Fitting a minibinder to a pyridoxamine 5'-phosphate oxidase family protein

A phenylalanine in a loop is the landmark of this site on a bacterial pyridoxamine 5'-phosphate oxidase family protein. Its partner is a helical minibinder of 63 residues. Every structure and binding outcome here is computed, not measured.

Target: MLSEAVKNLLNEQLWYIATFSDEPNAVPVGFKMVSDDEKLIVGDVFMETTAKNIQATGKAAVSVCNPATSEGYQIKGSAEYLSEGPVVDMLKKVAAEKFGGALAAKGAVVITPEKVIVTTPGPDNKKEL

Starting binder: SEELLQEFFREEPGATPEQRRSIRELFDEVMIVIAGQDGAPKELSPEHKQAIKELLREHLRKQ

In silico complex, binder last:
């Protein structure tokens, strides 16, 4: 379950997604949102390694941090890649409304959070929420 | 990249400083979406570049 503080930060800040198969991979993701059932959704426009890793291992982590305050979280979970379905349909609509013809979604990464770890410096650092 | 945005501003020389800032923000949003896409082409196709400029021009018109 994601607290309001975690959801607010996820909505406000760029995410960095970590995935792996034979080696780690980390990239920023800008086409992203939190669903009503608290999944982390990333739109696939030109994914290659991230999608391949998720298809191989089914795992991802997201790092999010406000650089002005150092508030931050690591969110670890299971991940799946979807090439069709209602999530992909929704992403196509969002892309059309927000970006017109500039960007189009061809798929989705859906992360189900399993651990939320505080990365903020101070007494709560490393706490699992 | 920055070159594409500067091409757009050369095509729209009447944009005010406020309009340029708003255009920059939208452009940066598009570019960060592409930046995390590790299969993106090394250079955007002419069609993609034109689509981005059309998005920026449409945004400028609404202001």
């Amino acid at each position: 379950m994601l607290s309001e503080a975690v959801k607010n930060l996820l909505n406000e800040q760029l995410w960095y997604i970590a995935t792996f198969s034979d080696e780690p991979n980390a990239v920023p993701v800008g086409f992203k949102m939190v669903s009503d059932d608290e999944k982390l959704i990333v739109g696939d426009v030109f994914m290659e390694t991230t999608a391949k890793n998720i298809q191989a291992t089914g795992k991802a982590a997201v790092s999010v941090c406000n650089p002005a305050t150092s508030e931050g979280y690591q969110i670890k979970g299971s991940a799946e890649y979807l090439s069709e379905g209602p999530v992909v349909d929704m992403l196509k609509k969002v892309a059309a409304e927000k970006f017109g013809g500039a960007l189009a979604a061809k798929g989705a990464v859906v992360i189900t959070p399993e651990k939320v770890i505080v990365t903020t410096p101070g007494p709560d650092n490393k706490k699992e929420l | 990249s920055e070159e594409l945005l500067q091409e757009f501003f050369r095509e729209e020389p009447g944009a005010t400083p406020e309009q340029r800032r708003s255009i920059r923000e939208l452009f940066d949003e598009v570019m960060i979406v592409i930046a995390g896409q590790d299969g993106a082409p090394k250079e955007l196709s002419p069609e993609h570049k034109q689509a981005i400029k059309e998005l920026l021009r449409e945004h400028l018109r609404k202001q």

That phenylalanine is the target's F46. Binder A40, P41 and H48 rest against it, while Q37, D38 and G39 hydrogen-bond to the backbone around it. The binder's second and third helices cover a hydrophobic patch that includes target F31, F99, A102 and L103, and binder E29 forms a salt bridge with target K98. Each mutant is built on and compared with the reference, the best design so far.

Does E29N/I32V/A40P make the complex less stable? Prediction: yes, it is less stable. The mutations remove the charge paired with target K98, shorten the side chain on target L14 and stiffen the loop beside target F46. No reliable pose emerges, so the cause stays open.

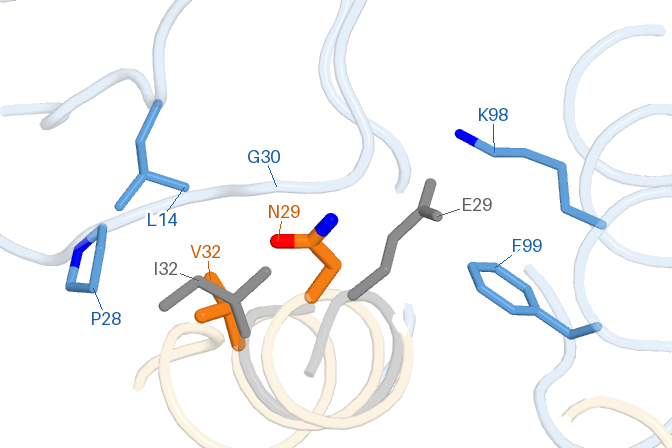
I32V and E29N near target L14, K98 and F99, with old side chains gray, new ones orange and target residues blue. In every panel, a dashed line is a polar contact in that particular model; the description keeps to bonds found in a majority of the models.

Does H48I/L55I bind more tightly than the reference? Prediction: no, binding is weaker. In the third helix, binder H48 touches target F46 and hydrogen-bonds to the backbone of A102, while binder L55 lies on target F99 and A102. Isoleucine cannot make that bond and branches closer to the backbone than leucine, but the pose is too uncertain to blame either change.

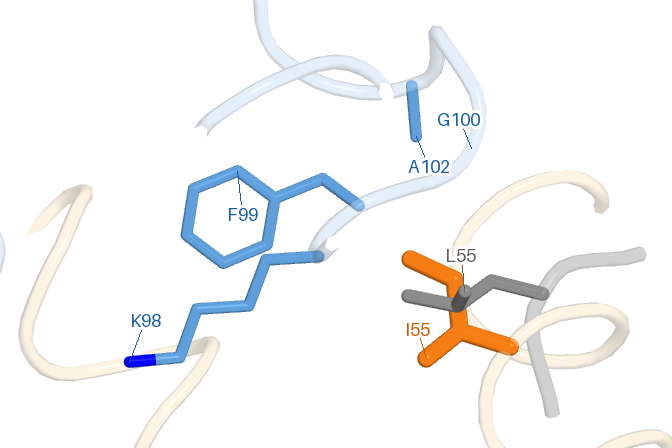
L55I beside target K98, F99, G100 and A102.

Is I52L a favourable change for binding? Prediction: yes, strongly favourable. In the third helix, isoleucine only grazes target A102, whereas leucine packs against it, as binder A51 now does too. Branching farther from the backbone probably lets this helix settle onto the small alanine. The mutant becomes the reference.

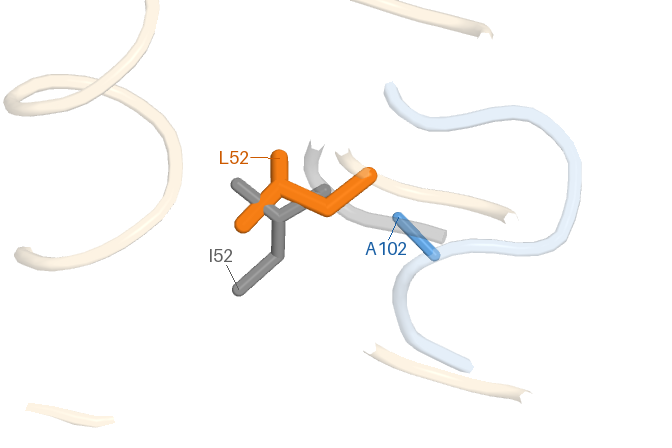
I52L beside target A102.

Which way does affinity move with G39N/H48Q/A51L? Prediction: it stays about where it was. Binder N39 keeps the loop's backbone hydrogen bond to target F46 and adds packing there. Binder Q48 largely lets go of that residue, and L51 covers target G101 and A102 as alanine did. The reference stays.

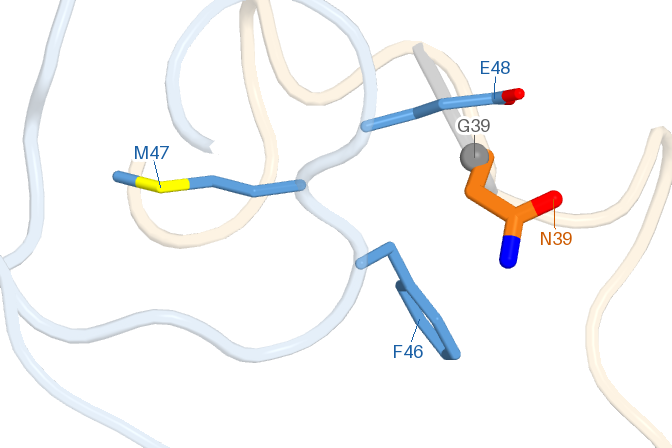
G39N beside target F46, M47 and E48.

Does G39N alone destabilize the complex? Prediction: yes, greatly. The backbone bond to target F46 survives and the asparagine leans on target E48, so the contacts hardly explain the loss. Glycine may allow a loop shape that other residues find costly. By inference, H48Q/A51L offset that cost in the previous mutant.

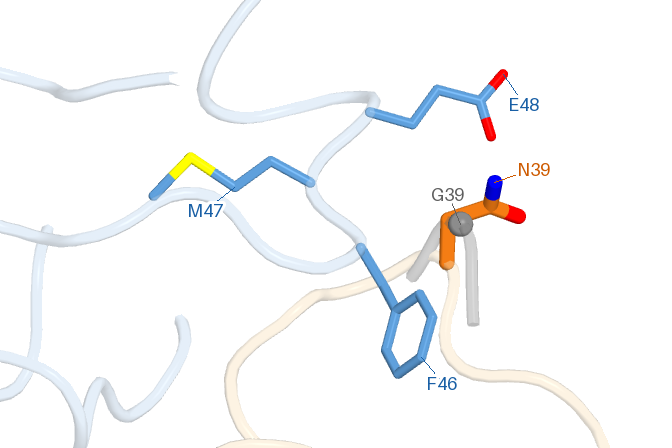
G39N with target F46, M47 and E48.

Does V33W/I34L/A51L tighten binding? Prediction: no, it weakens it. In the second helix, tryptophan keeps valine's partners, target F31, F99 and L103, and also reaches V94, A95 and K98. Binder L34 keeps isoleucine's contacts, but L51 scarcely meets target G101 and A102, and binder I32 leaves target L14. A broader footprint at one position may be paid for at others.

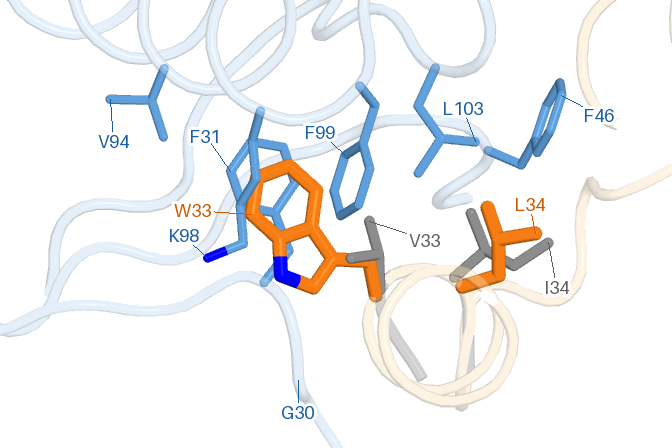
V33W and I34L among target F31, F46, V94, K98, F99 and L103.

Is D38F/P41E/L52K good for binding? Prediction: no, it is very unfavourable, and the pose is unreliable. Binder D38 hydrogen-bonds to target T49 and the backbone of E48, which a phenyl ring cannot do. The other mutations put charges where nonpolar side chains met target F46 and A102. Any of these could be costly.

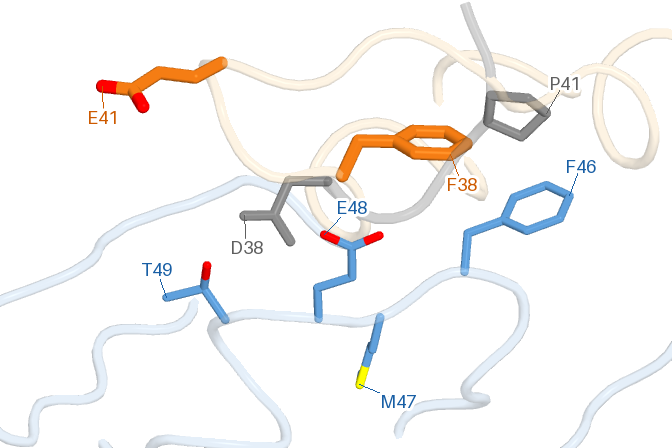
D38F and P41E near target F46, M47, E48 and T49.

Where does G39R take affinity? Prediction: sharply downward, with no dependable pose. Arginine might seem a good partner for nearby target E48, but it replaces the glycine bonded to the backbone of target F46. As with asparagine, the loop seems to resent a side chain here.

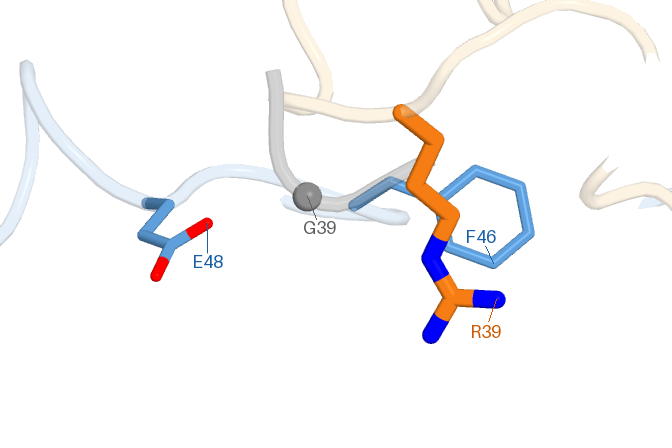
G39R laid onto the reference pose, beside target F46 and E48.

Does I32L/H48Q/A51L make the association less stable? Prediction: no, it becomes more stable. Binder L32 stays on target L14, L51 stays on target G101 and A102, and Q48 only brushes target F46 and A102. The contacts show no obvious gain, though all three new residues favour helices, which may help. The mutations are carried forward together as the new reference.

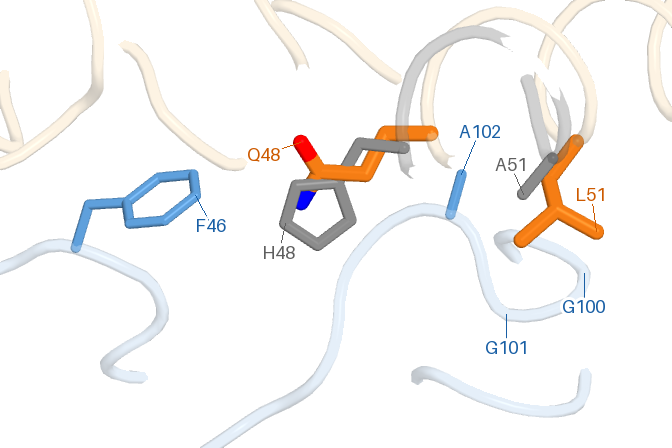
A51L and H48Q near target F46, G100, G101 and A102.

Does D38S/G39Y/Q48F bind more tightly? Prediction: no, far more weakly. Binder F48 finds target A102 and L103, and Y39 rests on target F46. However, binder positions 38 and 39 lose their hydrogen bonds, and Q37 loses its bond to the backbone of target M47. Aromatic packing appears a poor substitute for this polar network.

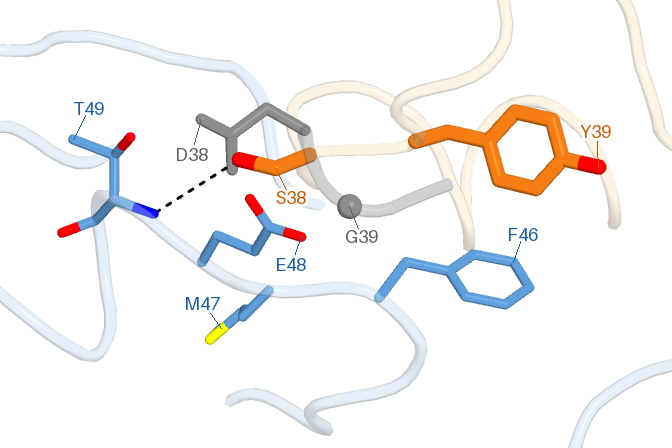
D38S and G39Y along target F46, M47, E48 and T49.

Is V33W/I34L favourable on this reference? Prediction: it is about neutral. Binder W33 gives up valine's contact with target L103 but hydrogen-bonds to the backbone of G30 and reaches V94 and K98. Binder L34 adds target F99, while L51 slips off target G101. The gains and losses may cancel, and the reference stays.

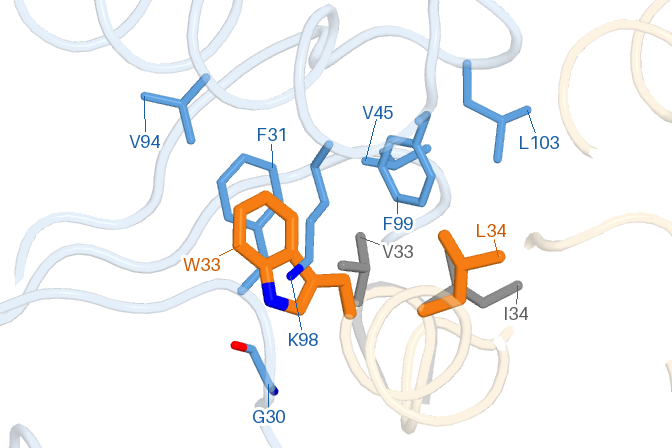
V33W and I34L among target G30, F31, V45, V94, K98, F99 and L103.

Which direction does affinity take with G36M/D38K/G39Y? Prediction: steeply downward, without a trustworthy pose. The binder loop loses the glycine skimming target V27 and P28, the glycine at target F46 and the aspartate bonded to target T49. Lysine would end the repulsion with target E48, but any such benefit seems outweighed.

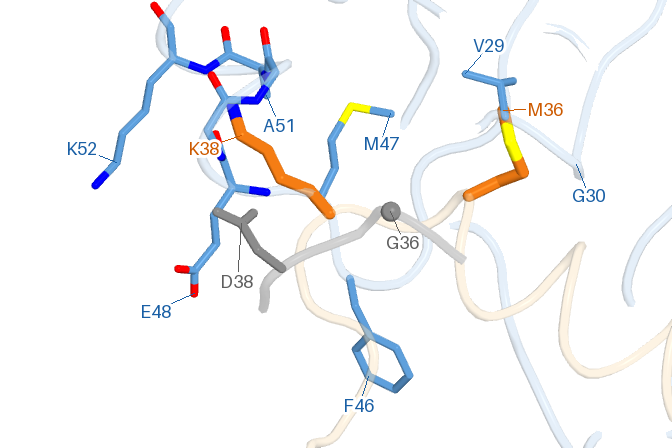
D38K and G36M laid onto the reference pose, near target V29, G30 and F46 through T50.

Does V30Y/P41Y/Q48E loosen the complex? Prediction: yes, considerably. Binder Y30 spreads over target F99, A102 and L103, where valine made little contact. But Y41 loses proline's hold on target F46, binder E48 hardly touches that residue, and binder D38 loses its side-chain bond to target T49. A disturbed loop is a plausible cause.

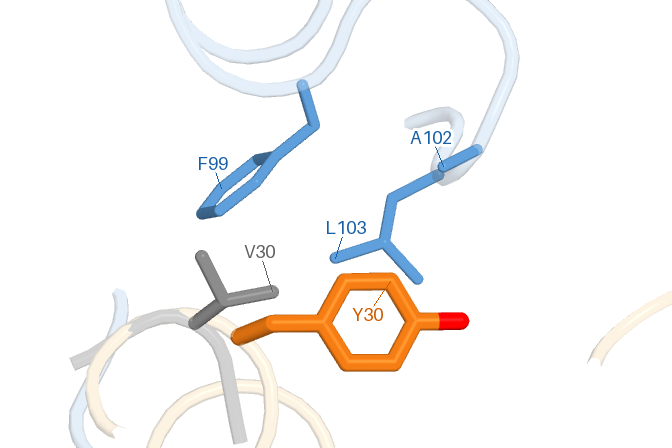
V30Y against target F99, A102 and L103.

Does I34L/G36A bind more tightly than the reference? Prediction: no, much more weakly. Binder A36 now presses on target P28, and L34 loses target V45 while keeping F46 and L103. Since I34L appeared in a neutral mutant, suspicion falls on the lost glycine, though G36A is not tested alone.

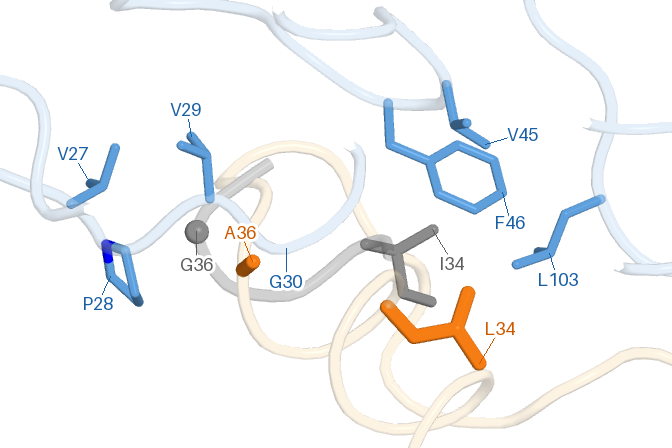
I34L and G36A near target V27, P28, V45, F46 and L103.

Is A35M/G39K/A40I a helpful change? Prediction: no, it is very harmful to binding. Binder M35 reaches target L14 and P28, K39 keeps the backbone bond and lies against target F46 and E48, and I40 packs on target F46 as alanine did. These fuller contacts do not explain the drop, but replacing G39 is again a suspect.

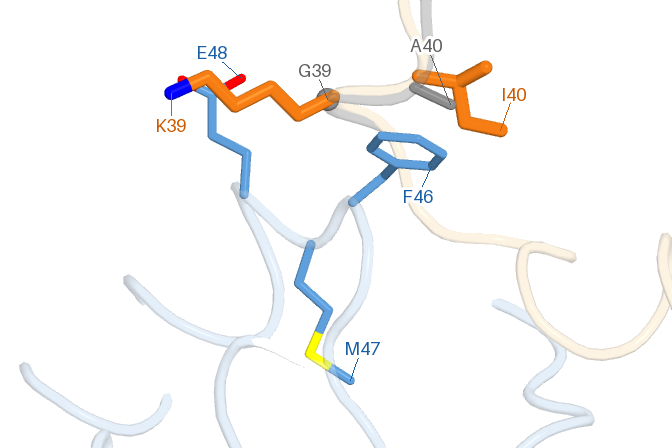
G39K and A40I beside target F46, M47 and E48.

Which way does V33W alone move affinity? Prediction: downward. The tryptophan gains target G30, V94, A95 and K98 and loses L103, and binder E29 pairs with target K98 again. The large ring may need accommodating neighbours, since the same mutation breaks even alongside I34L.

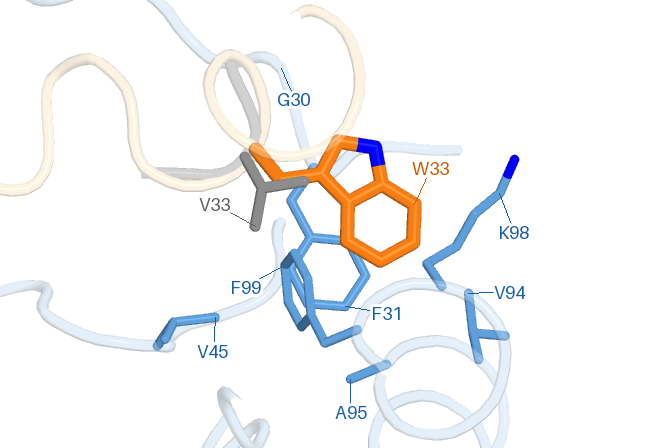
V33W among target G30, F31, V94, A95, K98 and F99.

Does E29D/V33W make the association less stable? Prediction: no, it becomes more stable. Binder D29 forms a salt bridge with target K98, where the reference's glutamate has no steady contact, and W33 packs on target G30, F31, V94, K98 and F99. Because V33W alone loses ground, E29D makes the difference. Glutamate also reaches that lysine when W33 is present, so the bridge alone is no explanation; the shorter acid may fit better beside the ring. This mutant becomes the reference.

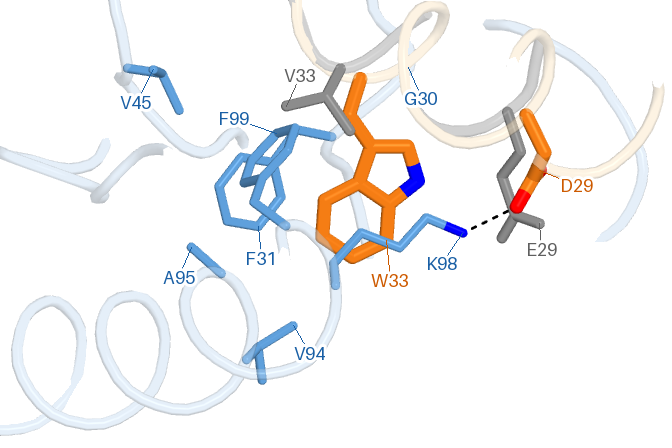
V33W and E29D near target G30, F31, V94, K98 and F99.

The best design overall is therefore E29D/I32L/V33W/H48Q/A51L/I52L. It is predicted to bind far better than the starting binder, and its modelled interface is confident.

Final binder: SEELLQEFFREEPGATPEQRRSIRELFDDVMLWIAGQDGAPKELSPEQKQLLKELLREHLRKQ

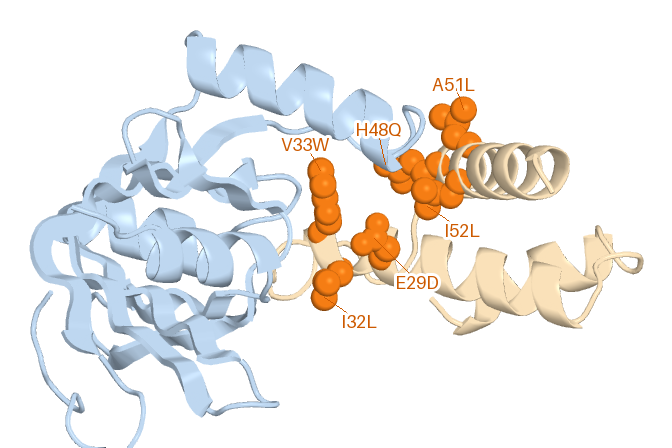
The final complex, with the target pale blue, the binder pale orange and side chains that differ from the start as orange spheres.

The predictions favour a binder loop that hydrogen-bonds along the target's G43 to T49 stretch through Q37, D38 and G39, with compact A40 and P41 against target F46. On the binder's second helix they favour aliphatic residues at 30, 32 and 34, facing target F99, L14 and L103 respectively. Tryptophan at 33 pays off when joined by aspartate at 29, opposite target K98. On the third helix, leucine at 52 against target A102 is the clearest single gain, with glutamine at 48 and leucines at 51 and 55 completing that face.

The predictions discourage replacing binder G39, and every mutant that alters G36, D38 or P41 also fares badly, though always with other mutations present. Above all, avoid adding bulk to that loop just to gain contact with the target.